Mutating a helical minibinder against a phasin domain

The target is a phasin domain-containing protein from an unclassified Oleiphilus, and the sequence used may be only one domain of it. Every structure here is a prediction, and every statement about binding is inferred from those models rather than measured.

Target sequence: MPRICFVKPSDEDRELNTDFLKDLNEKAKESLAPMSKVGELMTSSMQETFKAQMESAKKYSDFASARFKAFTEVKDPESLQDFFKEQMEAFGELNEQMMTDIQALSDAGSKFREELEEIMKSASEPKTEAKPAAKATSKAK

Starting binder: SPAAGRPPPEVMREAEEAIKIIEELDRRNRHHHDPRERRRIKEATRAVATDILEANFTVVTAALNQ

This is the structural model for those sequences.
């Protein structure tokens, strides 16, 4: 009785289907990994931005409340003069806070772009470039 | 940063004019002589304070929208 040939021409078809599906699955995982990282980056960036916006809104609301309280204390031209001086200082402080918030938003945008670029760069640089493509090309004969 | 976000020259001019108005009200208040003048000073004081408060809320609203 001849030994059963464990590898036949149909075994090449079977192995090709298995190899092809494995390669396709690996390529799908490699393609999806950058998308997953992008999704995580977008989610965390949106959460940080929202938190920062809420903190800023509270600061501006507290600022406005303090100025309204000071307004209720104006009774005569002397206290009006004090209120005006305080208001000019308050405008300066508010302007500095607005510039700080604008700078922080600009920095966050730059950081987002840099992290996104790094994700895309890592996705396009395989560690061992010869193996996946060479195998598939060989089988294409 | 002093250069970025500095108020326009017309805003600075308006602030200087407001100071002059407030100083005149203070001078008149120190020399008030009758109930009508006192009432006018109180009304002007309230009007100026209200204008200042409205300018504050305008700036705060702009900050919240940025």
């Amino acid at each position: 009785m001849p030994r059963i040939c464990f590898v036949k021409p149909s075994d090449e078809d079977r192995e090709l289907n298995t190899d092809f599906l494995k390669d396709l699955n690996e390529k799908a995982k490699e393609s999806l990994a950058p998308m997953s990282k992008v999704g995580e980056l977008m989610t965390s960036s949106m959460q940080e931005t929202f938190k920062a916006q809420m903190e800023s809104a509270k600061k501006y609301s507290d600022f406005a409340s303090a100025r309204f309280k000071a307004f209720t204390e104006v009774k005569d031209p002397e206290s009006l003069q004090d209120f005006f001086k305080e208001q000019m200082e308050a405008f300066g402080e508010l302007n500095e806070q607005m510039m700080t918030d604008i700078q922080a938003l600009s920095d966050a945008g730059s950081k987002f772009r840099e992290e996104l670029e790094e994700i895309m760069k890592s996705a396009s640089e395989p560690k061992t470039e010869a193996k996946p493509a060479a195998k598939a090309t060989s089988k294409a004969k | 940063s002093p250069a970025a976000g500095r108020p326009p020259p017309e805003v600075m001019r308006e602030a200087e004019e407001a100071i002059k108005i407030i100083e005149e009200l203070d001078r008149r208040n120190r020399h008030h002589h009758d109930p009508r003048e006192r009432r006018r000073i109180k009304e002007a004081t309230r009007a100026v304070a209200t204008d200042i408060l409205e300018a504050n809320f305008t700036v705060v609203t702009a900050a919240l929208n940025q």

The binder has 66 residues and lays two helices against a largely helical, hydrophobic surface. Its first helix covers target P77, L80, Q81 and F84. Its second runs from target P77 past F71, F83, F68 and F91 to Y60 and M98, with binder N56 hydrogen bonding to target Q87 along the way. Each round mutates the parent sequence, meaning the best design so far, and is compared with it.

Round 1. What happens with L25Y+A49V, which enlarges a side chain on each helix?

Result: predicted binding is greatly reduced, and the parent sequence stays. In the parent, L25 rests on target P77 and A49 sits among target F71, V74 and F83. The variant cannot be placed reliably. A branched valine may crowd the space that alanine fits, but the tyrosine could equally be responsible.

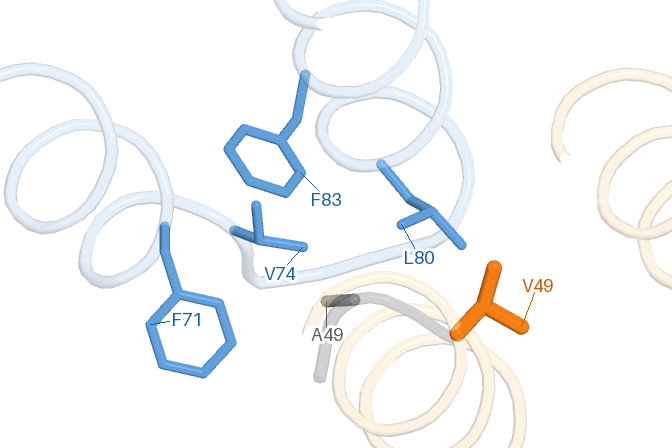
A49V overlaid on the parent pose near target F71, V74, L80 and F83, with the old side chain gray, the new one orange and target residues blue. These views use one predicted model apiece and draw its polar contacts as dashes; some don't hold up in repeat predictions, and the text doesn't count them.

Round 2. How does A63L, near the end of the second helix, fare?

Result: it is predicted to be neutral and is not kept. Leucine retains alanine's contacts with target Y60 and M98 and also reaches target L94. There seems to be room here, though filling it brings no clear reward.

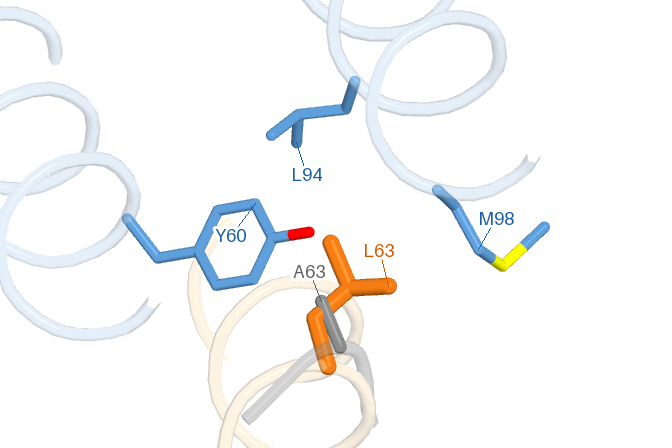
A63L beside target Y60, L94 and M98.

Round 3. What does L53K do in the middle of the second helix?

Result: the variant is predicted to bind worse and is dropped. L53 lies against target F68 and F71, whereas lysine keeps only F71. Binder F57 also loses target A64 and F68, and binder N56 loses target R67. A new hydrogen bond from binder R46 to the backbone of target F71 does not make up the difference. These aromatic rings probably prefer a nonpolar partner.

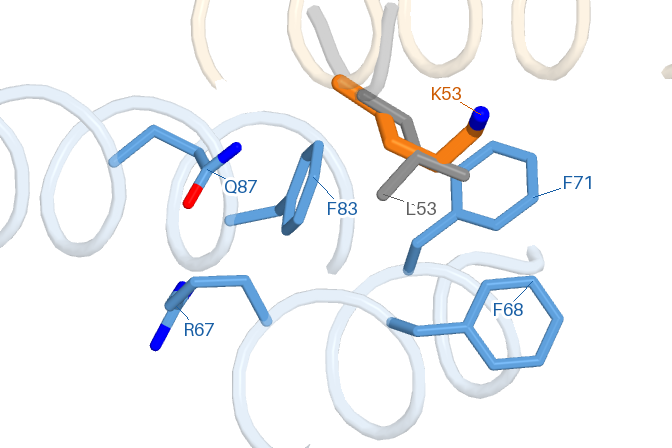
L53K with target R67, F68, F71, F83 and Q87.

Round 4. And I22R, a charge introduced on the first helix?

Result: it is predicted to be strongly deleterious, so the parent stands. I22 nestles among target L80, Q81 and F84, while the arginine variant finds no dependable pose. A long, charged side chain is probably costly to bury in this mostly greasy spot.

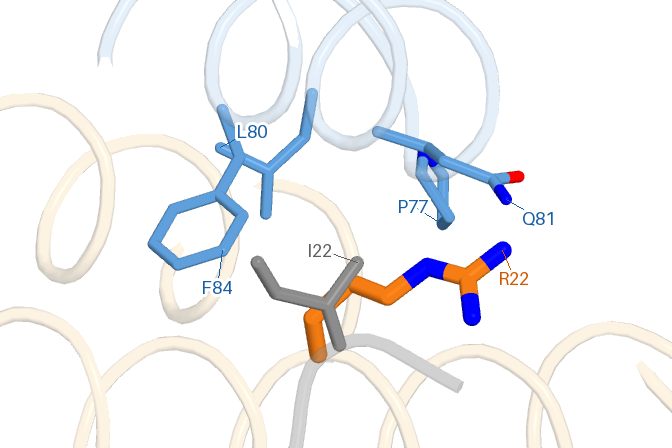
I22R among target P77, L80, Q81 and F84.

Round 5. What comes of L64M, at the tip of the second helix?

Result: predicted binding is essentially unchanged, and leucine stays. L64 touches target A57 and Y60, and methionine touches only Y60. The A57 contact appears to matter little.

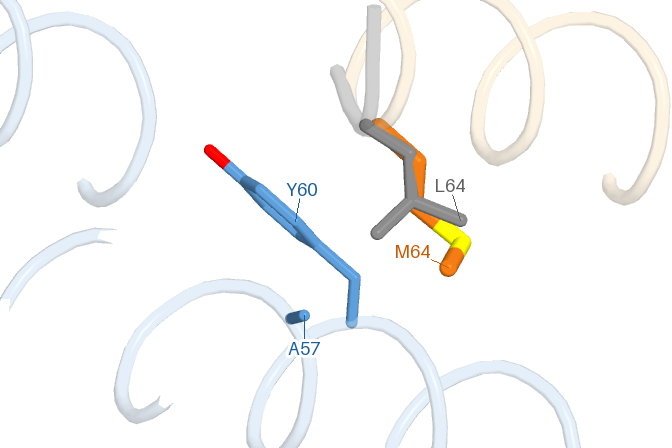
L64M next to target A57 and Y60.

Round 6. What about R6L, in the binder's opening loop?

Result: the model scores it level with the parent, which is retained. R6 only grazes target N95, and leucine finds no lasting partner. Binder N56 slips off target F91 without evident cost. A hydrophobic residue presumably offers little unless it reaches the target.

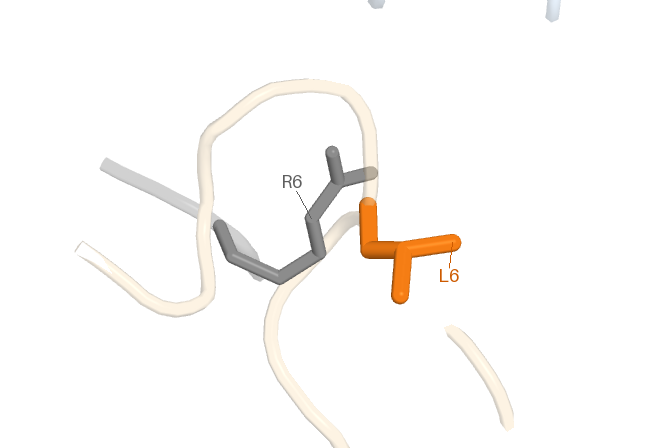
R6L, with the old binder overlaid on the new pose and no target residue near enough to draw.

Round 7. Returning to position 63, what does A63K do?

Result: predicted binding falls sharply, and the mutation is discarded. Lysine holds target M98 but gives up Y60. Further along, binder N56 loses target R67 and F91, and binder F57 loses target F68. Since leucine is tolerated here, charge is a likelier culprit than size.

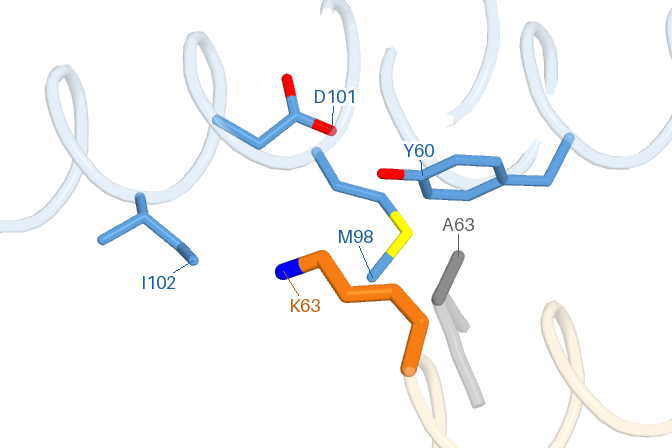
A63K with target Y60, M98, D101 and I102.

Round 8. How does I22L+N29R, both on the first helix, compare?

Result: the pair is predicted to bind far worse, and neither is kept. In the parent, I22 meets target L80, Q81 and F84, and N29 meets target P77. No trustworthy complex emerges for the variant. Position 22 may need isoleucine's shape as well as its hydrophobicity, but the accompanying arginine leaves that open.

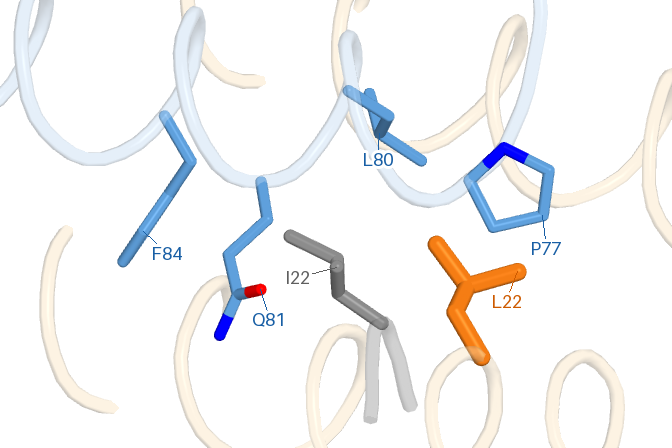
I22L overlaid on the parent pose near target P77, L80, Q81 and F84.

Round 9. What if two alanines take on charges, with A18D+A49K?

Result: the variant is predicted to score far below the parent and is set aside. A18 faces target F84, and A49 faces target F71, V74 and F83. With both changed, the binder has no well-defined placement. Each mutation points a charge at nonpolar surface, so either could account for the loss.

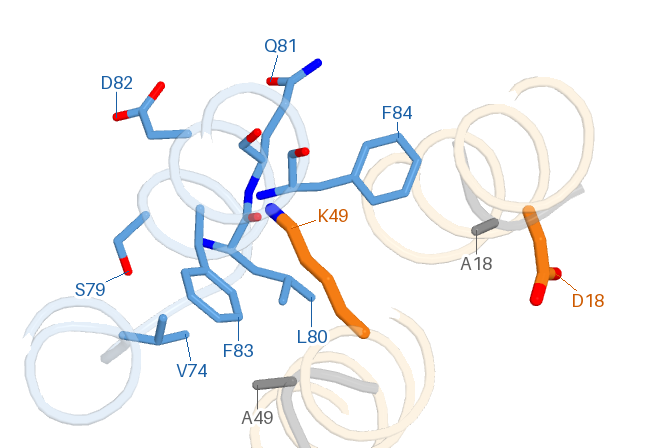
A49K and A18D overlaid on the parent pose, with target residues including V74, L80, F83 and F84.

Round 10. What follows from T45D+L53A on the second helix?

Result: predicted binding is heavily reduced, and the parent remains. T45 ordinarily contacts target D76 and L80, and L53 covers target F68 and F71. The variant's pose is too uncertain to read. Aspartate might repel target D76, and alanine might leave the rings uncovered, but the two effects cannot be separated.

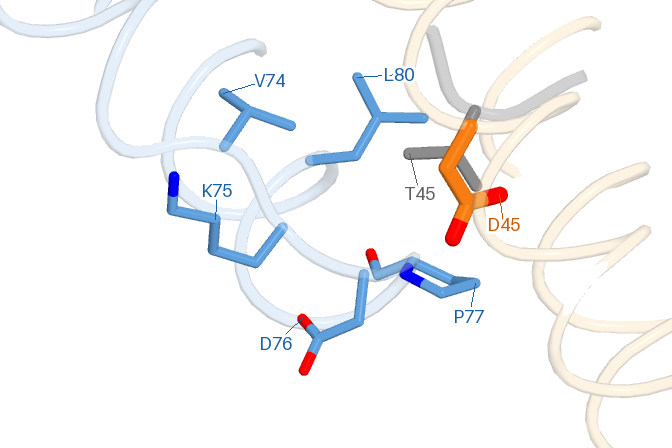
T45D overlaid on the parent pose near target V74, K75, D76, P77 and L80.

Round 11. How does L25M, on the first helix, perform?

Result: it is predicted to be deleterious and is not adopted. Methionine touches target P77 just as leucine does, and binder A15 even gains a contact with target F84. The contacts do not explain the decline.

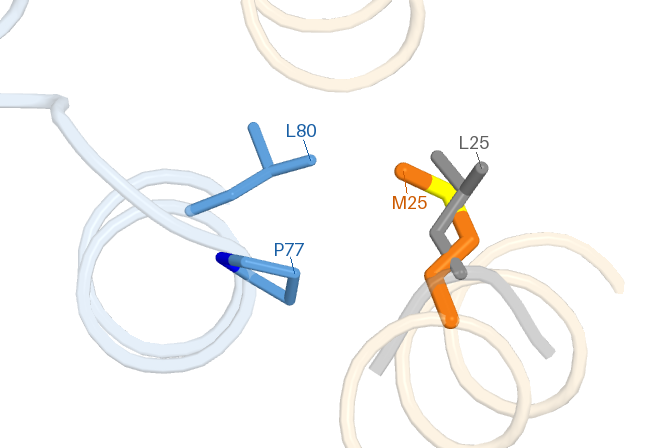
L25M beside target P77 and L80.

Round 12. What do two aromatic rings near the N terminus, G5F+P8Y, bring?

Result: predicted binding is improved, and this variant becomes the parent sequence. In the opening loop, G5 makes a backbone hydrogen bond to target N95, and F5 instead leans on target M98. Position 8, in the first helix, has no consistent target contact here as either proline or tyrosine. Phenylalanine against methionine is a favorable pairing, but replacing proline could also alter the helix, so the credit belongs to the pair.

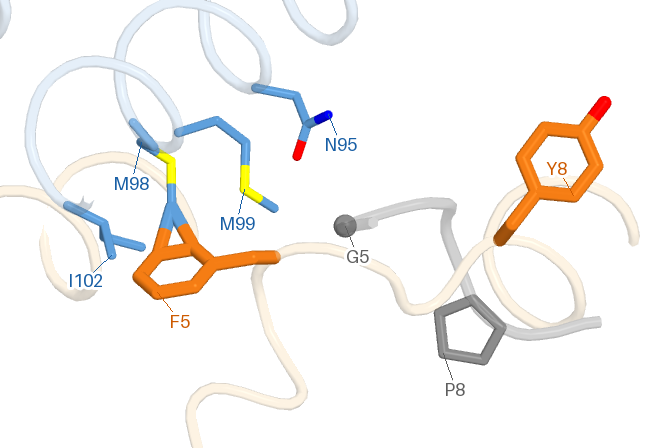
G5F and P8Y, with the old binder overlaid on the new pose, and target N95, M98, M99 and I102.

Round 13. What is the effect of V48L+N56G on the second helix?

Result: the combination is predicted to be severely deleterious and is rejected. V48 sits on target L80, while N56 lies against target R67, Q87 and F91 and hydrogen bonds to Q87. The model cannot settle on a pose for the variant. Glycine removes that side chain and tends to weaken helices, although crowding by leucine may also contribute.

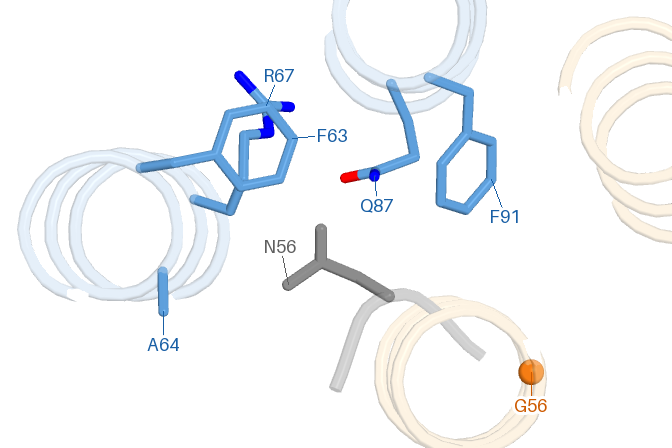
N56G overlaid on the parent pose near target F63, A64, R67, Q87 and F91.

Round 14. What does removing a charge from the first helix with E23V do?

Result: the variant is predicted to bind better and takes over as the parent sequence, carrying G5F+P8Y with it. E23 has no stable partner on the target, whereas valine packs against target Q81. Binder M12 also gains target M88. A compact nonpolar residue at this edge may help the first helix seat itself.

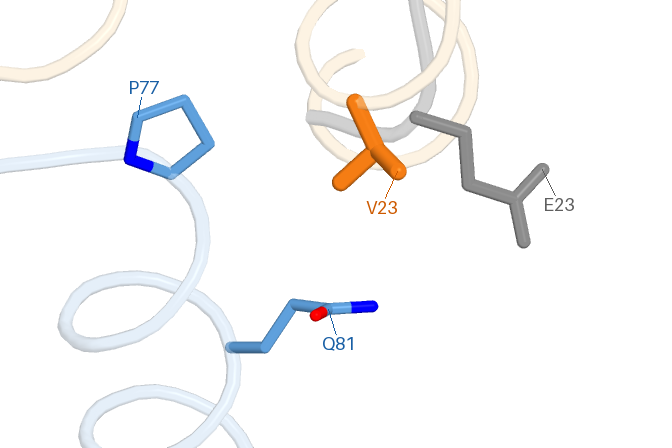
E23V, with the old binder overlaid on the new pose, beside target P77 and Q81.

Round 15. What happens with F57K+A63L on the second helix?

Result: predicted binding stays about the same, and the parent is kept. By now F57 only brushes target A64 and F68, and lysine makes no regular contact. L63 again adds target L94 to Y60 and M98, and binder N56 picks up target F63. As A63L alone is neutral in round 2, position 57 probably contributes little in this parent.

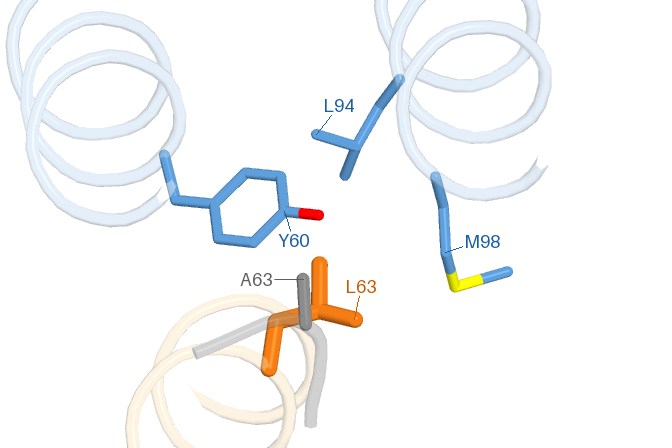
A63L with target Y60, L94 and M98.

Round 16. How does A15Y+V59M, a larger residue on each helix, turn out?

Result: predicted binding is reduced, so neither carries forward. Y15 meets target F84 as alanine does, and M59 keeps valine's partners, target F91 and L94. The losses lie along the first helix: binder Y8, which in this parent hydrogen bonds to target Q87, lets go, as do binder M12 from target Q87 and binder V23 from target Q81. Added bulk at either site may nudge that helix away.

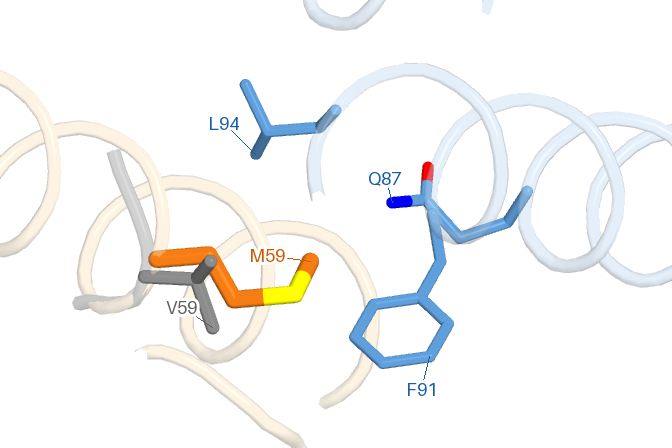
V59M beside target Q87, F91 and L94.

Round 17. What about I52F+Q66N, in the second helix and at the C terminus?

Result: the variant is predicted to bind much worse, and the parent holds. F52 keeps isoleucine's partners, target F83, F84 and Q87, but binder M12 loses target F84 and Q87. Binder N56 trades its packing on target Q87 for target F63. Meanwhile Q66's hydrogen bond to target Y60 disappears, with N66 only skimming target Q53. The ring may displace its neighbors, the shorter amide may fall short, or both.

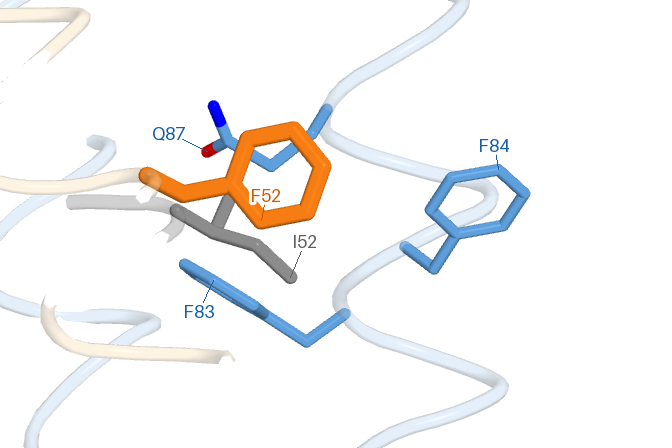
I52F among target F83, F84 and Q87.

The best design overall is the round 14 sequence, G5F+P8Y+E23V. It is predicted to bind far better than the start, and its interface is modelled with confidence. Its Y8 hydrogen bonds to target Q87 and lies against target F91, while F5 is no longer among the clear contacts.

Final binder: SPAAFRPYPEVMREAEEAIKIIVELDRRNRHHHDPRERRRIKEATRAVATDILEANFTVVTAALNQ

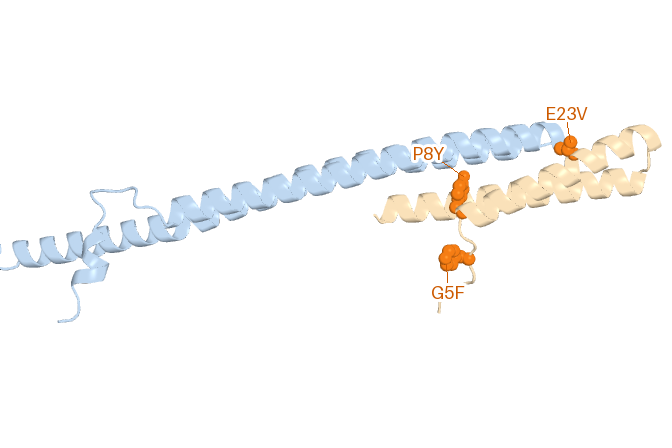
The whole final complex, with the target pale blue, the binder pale orange and the side chains that differ from the start as orange spheres.

So what does this target want? The predictions favor a closely fitted, mostly nonpolar face. On the binder's second helix, V48, A49, I52 and L53 cover target L80, F83, F84, F71 and F68, and V59, V60, A63 and L64 continue toward target F91, L94 and Y60. On the first, M12, A15 and I19 gather around target F84, with I22 on target P77 and V23 on target Q81. Binder Y8 and N56 supply hydrogen bonds to target Q87, and binder Q66 to target Y60.

The models favor keeping isoleucine at binder position 22, leucine at 25 and 53, and alanine or leucine at 63, and they disfavor positive charge at 22, 53 and 63. Paired mutations also caution, less certainly, against bulk at 15, 48, 49, 52 and 59, charge at 18, 45 and 49, and glycine at 56. The predicted gains come from the edge of the starting interface, with valine at 23 and the aromatic pair at 5 and 8, while the core stays as it is.